A phenylalanine in a loop, beside a methionine and a serine, marked one end of a largely helical site on the target, a MarR family winged helix-turn-helix transcriptional regulator from Actinomycetes. Elsewhere the site mixed small nonpolar side chains with several arginines. The binder was a 74-residue miniprotein.

Target sequence: MTNAQEQAWGAVYRFTAMTNARLDGALRAESGMSLAEHELLATLDAHGGTARMGELARAMMFSKSGTTRLVAKLEEQNGWVARTLRPSDRRATWAELTPLGRKALATSRPVYRAAVAAVFGGHLPDTGLTRMAGDLEHVIAANGWSADPGTCPDSFAAPGS

Starting binder: MFTDEDFEYIKELIEDVLKDDDDFSFDDFDFDDPQFRRFLYALLEFLRSNPGLSPEDRKRIVRYSLSRYYYMFL

A model of the two together, with the target as the first chain:
Amino acid sequence: MTNAQEQAWGAVYRFTAMTNARLDGALRAESGMSLAEHELLATLDAHGGTARMGELARAMMFSKSGTTRLVAKLEEQNGWVARTLRPSDRRATWAELTPLGRKALATSRPVYRAAVAAVFGGHLPDTGLTRMAGDLEHVIAANGWSADPGTCPDSFAAPGS
Amino acid sequence: MFTDEDFEYIKELIEDVLKDDDDFSFDDFDFDDPQFRRFLYALLEFLRSNPGLSPEDRKRIVRYSLSRYYYMFL
Repeated sequence: MTNAQEQAWGAVYRFTAMTNARLDGALRAESGMSLAEHELLATLDAHGGTARMGELARAMMFSKSGTTRLVAKLEEQNGWVARTLRPSDRRATWAELTPLGRKALATSRPVYRAAVAAVFGGHLPDTGLTRMAGDLEHVIAANGWSADPGTCPDSFAAPGS
Repeated sequence: MFTDEDFEYIKELIEDVLKDDDDFSFDDFDFDDPQFRRFLYALLEFLRSNPGLSPEDRKRIVRYSLSRYYYMFL
């Protein structure tokens, strides 16, 4: 690892960690949900409003047990998600975004987007933002990583710790 | 690993952050579990490497990091 690679990775890692903490704080204060809850609703929406529990866990990068607990919480406490069996796939549990969940997501998305915008805060010109995005996307593409909308459509949460 | 003082410091910080949290309690986390202790070490190193963080941003980082750990590993 070169000194430049170390500095670049450290900057990206710190930026992502600090930004996600700000997003979580803003969502809790202004929309009544955590970043994890927002991301689950947004991920369901990106899958057409429904997904198998295993697919949801993979997209969220959560354990199956963690995903089950979060889905159960959102179903039981908020009614934002419902768990269902489909006639065509009775062996799999599906998570479904409810009308209340769609309404909650419609409320939280502008909060999420405003918090991202506040982090950038006019600290970089648009040309700088475009260059940063292009450079990161170039490295992503060079590694063969997918830009699949189902993996994290509204946020790009870094793995924890 | 980290010192007993480091461990007690981060444990107290987490307890303070979670005392008013609606989603998680201190007891949701096993402070004797080796994997969780490695996570705590990494979190403490991050906070110490960023001394300019406001007290509020420190709390937000701790809370969000615990949320990620909870859903990824527990």

All structures and binding outcomes here were computed predictions, and none was measured. Each round applied a set of swaps to the binder that ranked highest so far, the current lead, which was initially the starting design.

## Round 1

The predicted consequence of I61→V, Y64→R and L74→Q for complex formation was essentially no difference, so the starting design stayed. In the binder's third helix, R64 kept the tyrosine's packing against target N20, A21, D24 and L35 and added a salt bridge to target E39, while residue 61 moved from target A21 to M18. The binder's last residue, 74, still hydrogen-bonded to target S65 and R69 through its backbone, which needs no particular side chain.

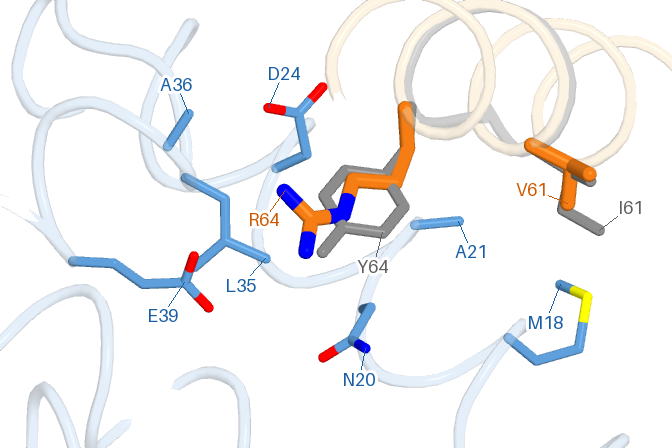
Y64→R and I61→V near target M18, N20, A21, D24, L35 and E39, with old side chains gray, new ones orange and target residues blue. Dashes in these pictures mark polar contacts in a single prediction; the discussion ignores those that don't recur across predictions.

## Round 2

With R60→V, R63→Q and L74→Y, the binder was expected to grip about as tightly as the current lead, which was kept. The third-helix swaps removed positive charges beside target R22 and R28, but also the packing on those residues. The pose shifted, and binder D23 lost its salt bridge to target K73. Reduced repulsion may have been offset by these losses.

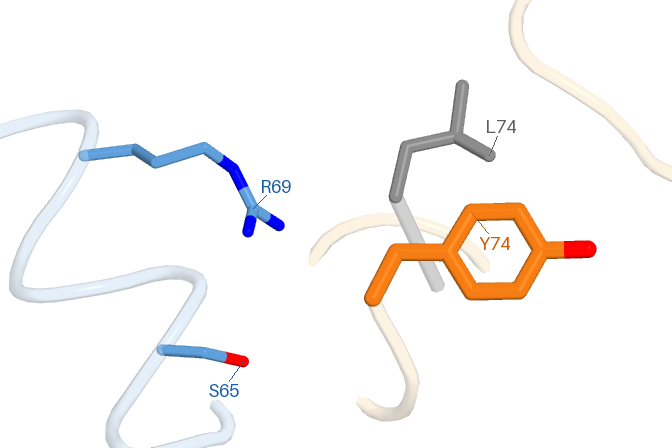
L74→Y beside target S65 and R69.

## Round 3

After F46→Y, Y70→L and Y71→R, predicted affinity was greatly diminished, and the model could not place the binder reliably. In the current lead, second-helix F46 lay against target Y13, R14, A17 and M18. In the third helix, Y70 hydrogen-bonded to target R69, and Y71 nestled among target A36, F62, G66 and L70. Charge would plausibly suit that nonpolar pocket badly, but the swaps could not be separated.

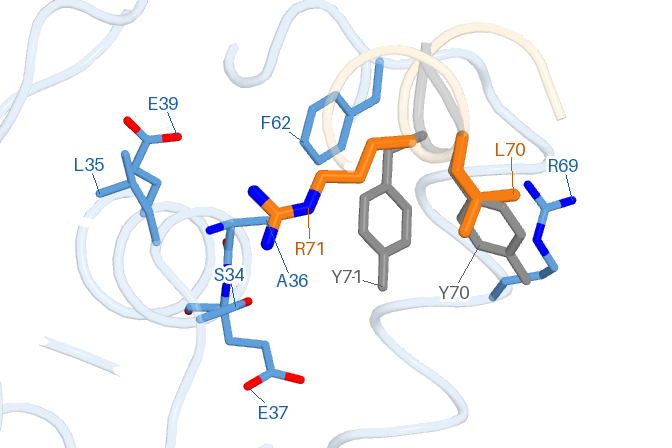
Y71→R and Y70→L laid onto the earlier design's pose, near target A36, E37, F62 and R69.

## Round 4

D23→E, F46→N and R68→V likely made a much poorer binder than the current lead, according to the model, which found no dependable pose. The binder's loop residue D23 had paired with target R28 and K73, and third-helix R68 had rested on target F62. Glutamate preserved the negative charge, so replacing the F46 ring with a small polar group seemed the more disruptive change, though this remained an inference.

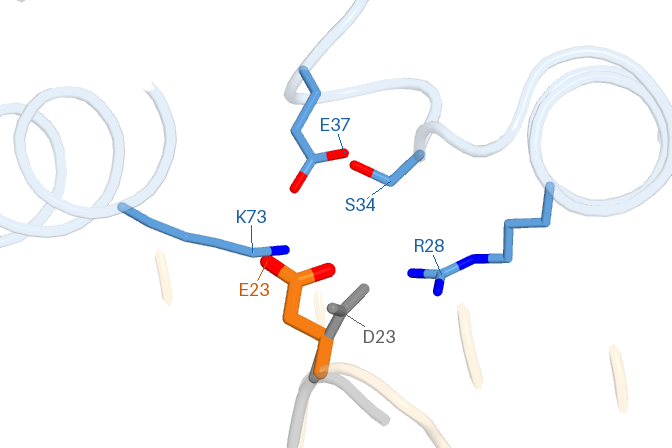
D23→E laid onto the earlier design's pose, near target R28, S34, E37 and K73.

## Round 5

F39→M and L53→F were tried, and modelled binding dropped. Binder residue 39, in the second helix, had no persistent target contact in either form. Loop residue 53 still touched target M18, but binder F46 and N50 no longer did, and binder D57 stopped packing on target R22. The bulkier ring may have displaced its neighbours around the methionine.

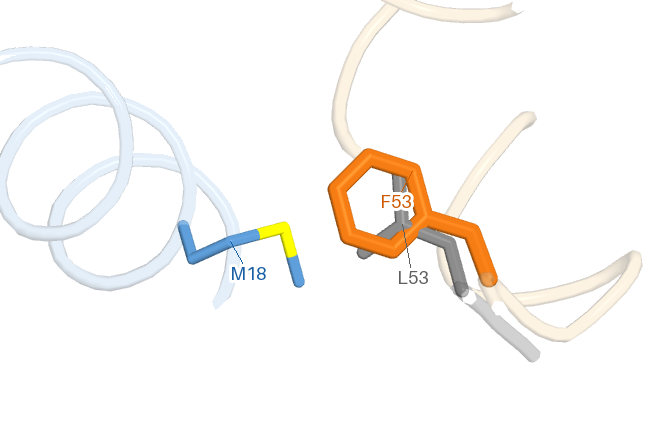
L53→F against target M18.

## Round 6

For L53→G, I61→F and Y70→F, the computed effect on complex formation was a loss. Binder F61 extended the isoleucine's contact with target A21 to A17 and M18. However, G53 had no side chain to cover target M18, and F70 still packed on target R69 but no longer hydrogen-bonded to it. Either deficit might have outweighed the added packing.

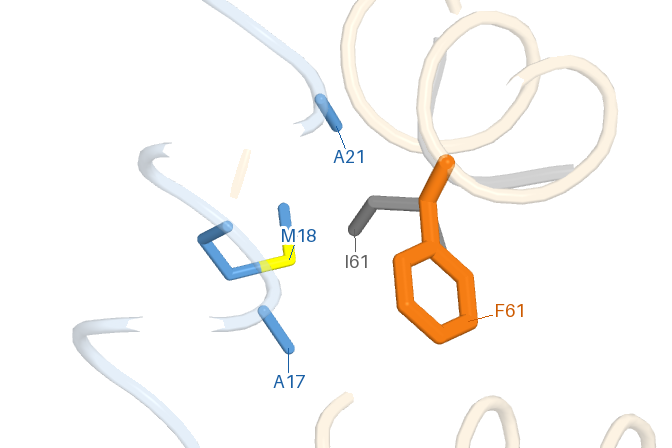
I61→F beside target A17, M18 and A21.

## Round 7

Once Y71→Q and L74→R were made, the binder was predicted to grip far more loosely than the current lead, and its placement became uncertain. Glutamine offered no aromatic face to the pocket at target F62 and L70, which was the likelier problem, since position 74 had accepted other side chains. An arginine there could also have been repelled by target R69.

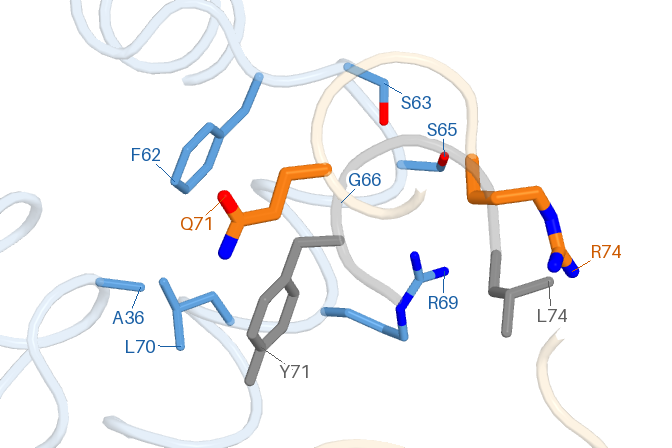
Y71→Q and L74→R near target A36, F62, S63, S65, R69 and L70.

## Round 8

L53→Y, Y64→F and Y71→G left predicted affinity far below that of the current lead. Binder G71 kept the hydrogen bonds to target S63 but gave up the pocket packing, suggesting that those bonds alone were insufficient. The pose also shifted. Binder Y53 moved from target M18 to R14, F64 slid toward target Y13, T16 and A17, and F46 lost target R14, A17 and M18.

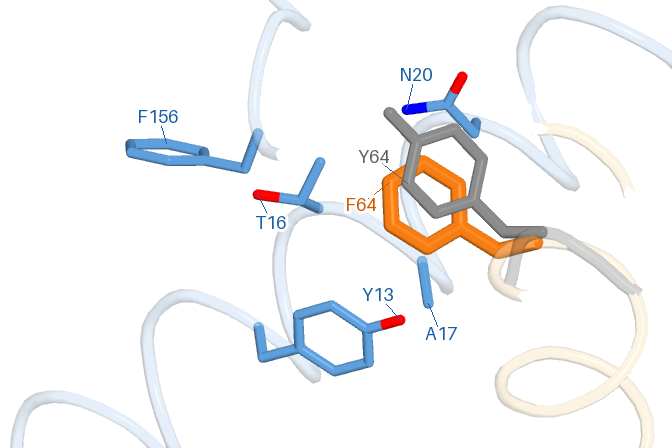
Y64→F with the old binder laid onto the new pose, near target Y13, T16, A17 and N20.

## Round 9

R60→L and M72→R likely gave a better binder, by the model's estimate, and this variant became the current lead. Binder L60 kept the arginine's packing on target A21 and R22 without placing a like charge beside R22. Near the end of the third helix, M72 had only grazed the target's loop, whereas R72 hydrogen-bonded to the backbone of target M61. Either change could have supplied the gain.

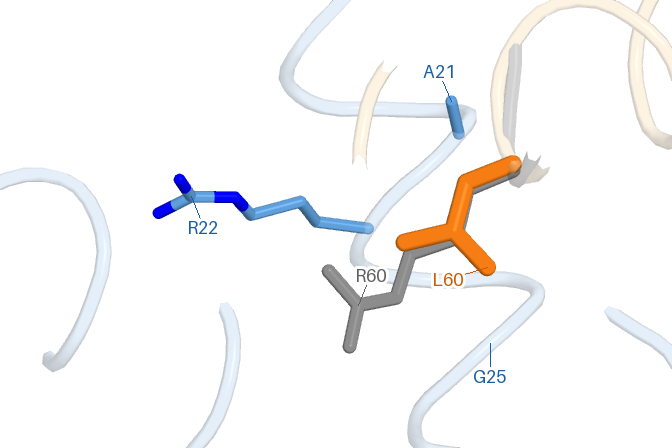
R60→L beside target A21, R22 and G25.

## Round 10

F39→M, R63→M and L74→M were tried next; binding rose in the model, and all three were carried forward. Binder M63 still packed on target R28, now without charge repulsion, and binder D21 gained a salt bridge to that arginine. Binder D57 and I61 also picked up target M18 and A17, respectively. Residue 39 stayed off the interface and residue 74 kept its backbone bonds, making position 63 the most plausible contributor, although it was not tested alone.

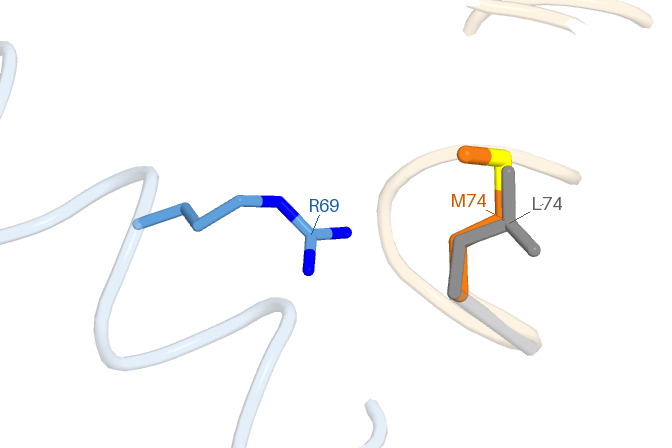
L74→M beside target R69.

## Round 11

The predicted consequence of D57→E and Y64→F was a large loss in complex formation. Despite its unchanged charge, third-helix E57 did not keep the salt bridge to target R22. Binder F64, lacking the hydroxyl, lost contact with target D24, and binder L60 came away from target A21 and R22. Side-chain length and polarity thus appeared to matter even in conservative swaps.

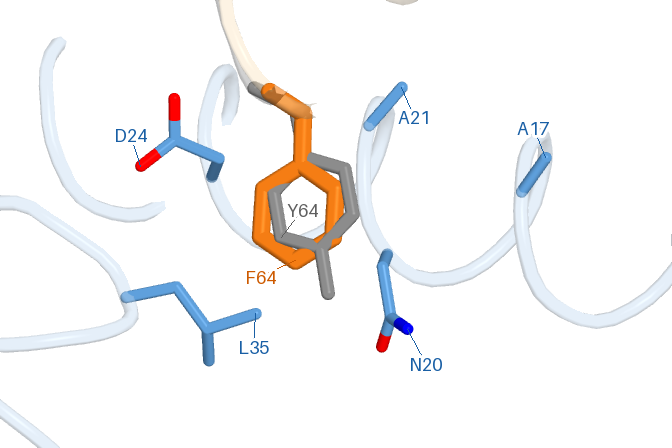
Y64→F among target A17, N20, A21, D24 and L35.

## Round 12

With D23→W, N50→E and Y71→R, the expected grip was much looser than the current lead's, and no trustworthy pose emerged. The swaps removed the charge that paired with target R28 and K73, altered a binder loop residue touching target R14, and again substituted arginine at the nonpolar pocket. The last change echoed round 3, though it was again not isolated.

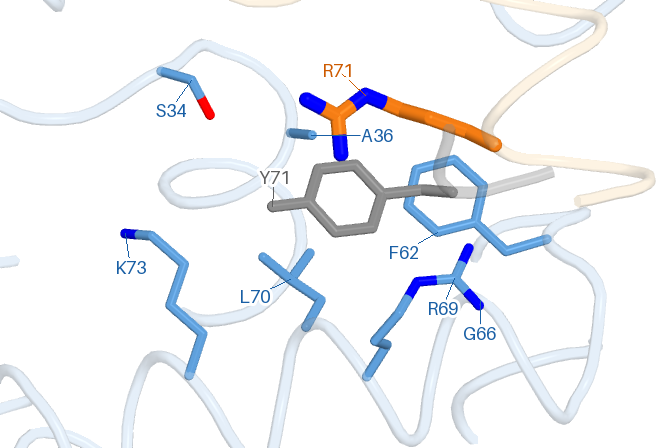
Y71→R near target A36, F62, G66, R69 and L70.

## Round 13

Following F46→K, M63→A and Y64→V, computed affinity was sharply diminished. Binder K46 lost target R14 and M18, A63 no longer reached target R28, and V64 lost target A21 and L35. Binder D21 also gave up its salt bridge. A new one, between binder R68 and target E39, apparently could not compensate for so much missing packing.

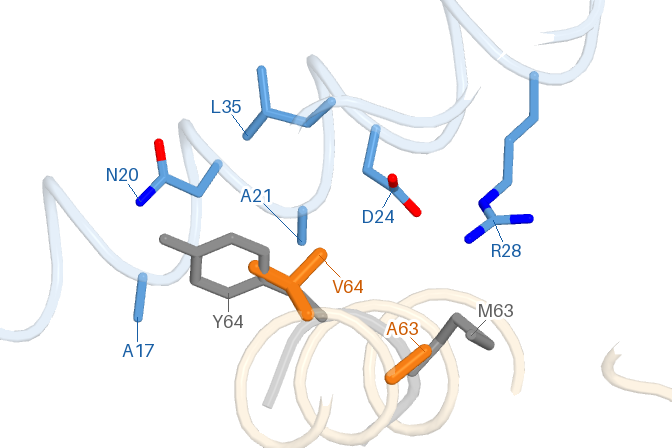
Y64→V and M63→A near target N20, A21, D24, R28 and L35.

## Round 14

Y71→F and R72→S likely produced a far poorer binder, according to the prediction. Binder F71 kept the tyrosine's contacts, whereas S72 only brushed the loop where R72 had by then been packing on target M61 and F62. Binder F46, L60 and I61 also lost some packing. These changes did not clearly explain the size of the drop, and a role for the tyrosine hydroxyl could not be excluded.

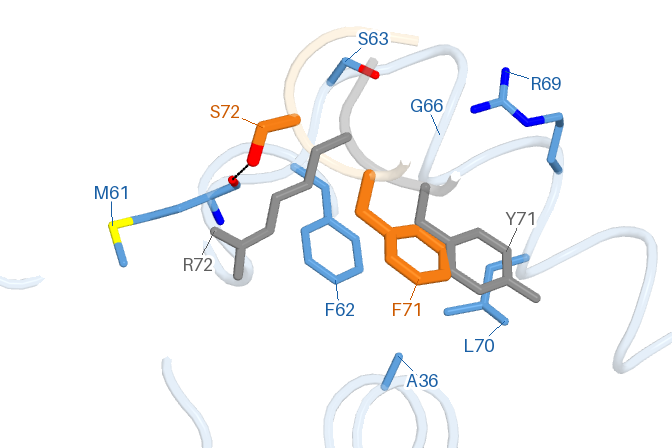
Y71→F and R72→S near target A36, M61, F62, S63 and L70.

## Round 15

D23→S, F46→I and L60→M were tried, and modelled binding fell steeply. Binder S23 offered a hydrogen bond to target R28 in place of the salt bridges, and M60 lost target R22. Binder I46 touched only target Y13, suggesting that a branched aliphatic side chain could not span the surface covered by the phenyl ring.

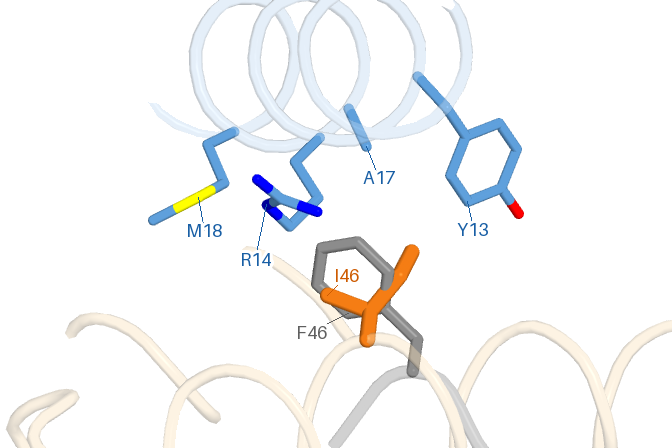
F46→I beside target Y13, R14, A17 and M18.

## Round 16

The computed result of L53→G, R72→L and M74→L was a large loss in complex formation. Binder G53 again let go of target M18, and L72 scarcely reached the target's loop, while L74 kept the backbone bonds. The pose shifted, taking binder F46 off target A17 and M18. As in round 6, removing the leucine at 53 may have loosened the packing around M18.

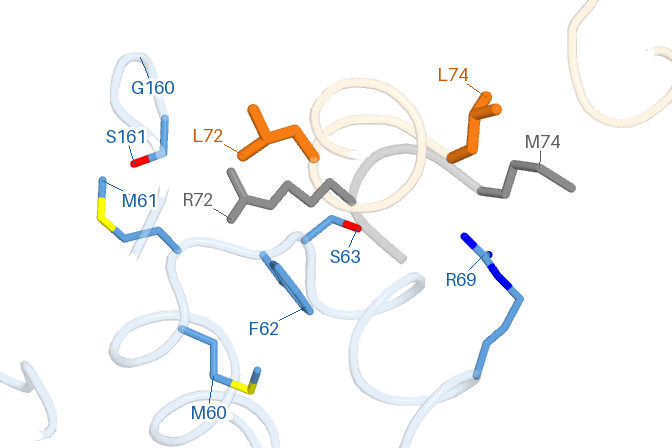
R72→L and M74→L near target M61, F62, S63 and R69.

## Round 17

Once D23→Y and R72→M were made, the binder was predicted to grip about as tightly as the current lead, which stayed in place. Binder Y23 traded the salt bridges for packing on target R28, S34, E37 and K73, and hydrogen-bonded to E37, whose charge the aspartate had opposed. Binder M72 made only glancing contact. Either both swaps were near neutral or their effects cancelled.

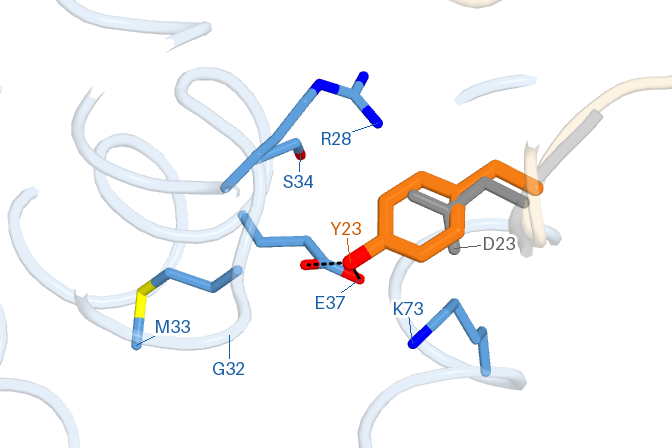
D23→Y among target R28, S34, E37 and K73.

## Round 18

F46→W, Y64→L and R72→F reduced predicted affinity severely and left the binder's position unresolved. Tryptophan may have been too large for the surface at target A17 and M18, while leucine offered nothing polar to target N20 and D24. Without a reliable pose, these explanations stayed tentative, as did any effect of binder F72 near target F62.

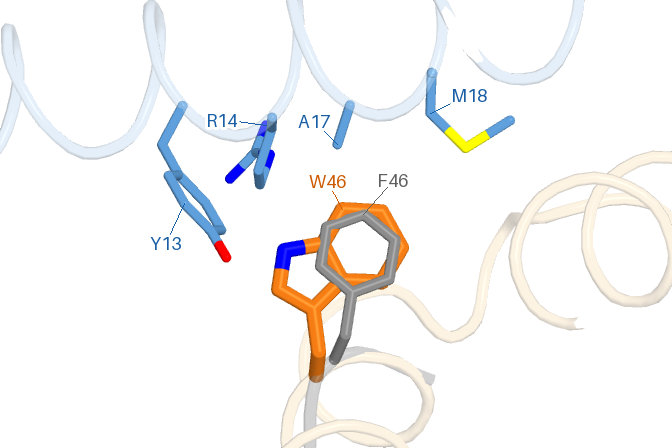
F46→W beside target Y13, R14, A17 and M18.

## Round 19

I61→F, R68→Q and M74→L likely yielded a better binder, in the model, and were adopted. Binder F61 packed on target A17 and M18 but gave up A21. Q68 lightly touched target F62, where R68 no longer had a stable contact, and L74 kept the backbone bonds. The contacts did not readily explain the gain, but F61 had now appeared in both a loss and a gain, suggesting that its companions mattered.

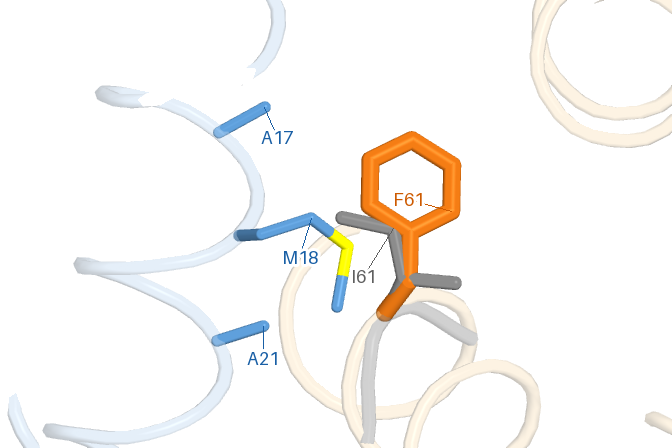
I61→F beside target A17, M18 and A21.

## The final design and the target's preferences

The round 19 variant was the best overall, with a confidently modelled interface and far better predicted binding than the start. It carried F39→M, R60→L, I61→F, R63→M, R68→Q and M72→R, and position 74 had returned to leucine.

Final binder: MFTDEDFEYIKELIEDVLKDDDDFSFDDFDFDDPQFRRMLYALLEFLRSNPGLSPEDRKLFVMYSLSQYYYRFL

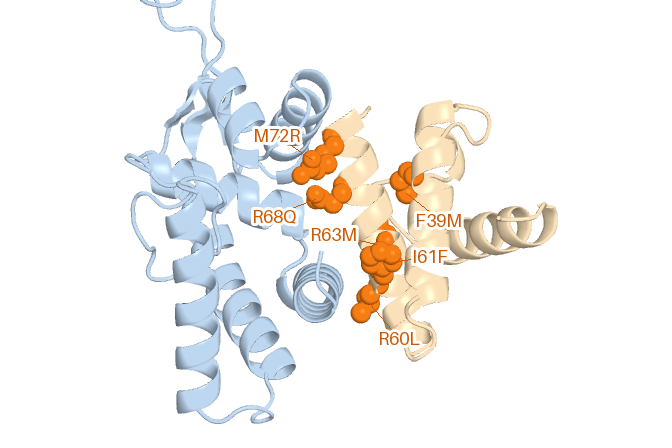
The final complex, with the target pale blue, the binder pale orange and side chains that differ from the start as orange spheres.

The predictions favored aromatic anchors at binder F46, across target Y13, R14, A17 and M18, and at binder Y71, in the pocket of target A36, F62, G66 and L70. Every variant replacing either fared far worse, although always alongside other swaps. Target M18 appeared best covered by binder L53, with F61 nearby. Position 64 seemed to need a long side chain with a polar end, tyrosine or arginine, reaching target N20, D24 and L35. Binder Y70 supplied hydrogen bonding to target R69.

Near target R22 and R28, the predictions favored uncharged packing from binder L60 and M63, with salt bridges from binder D57, D21 and D23. Tyrosine was a workable alternative at 23. Arginine at 72 suited the loop at target M61 and F62 but was not indispensable, and position 74, which bonded through its backbone, tolerated varied uncharged side chains. The changes to avoid, on these predictions, were replacing either anchor, removing or enlarging L53, using a purely nonpolar residue at 64, and placing positive charge against the target's arginines.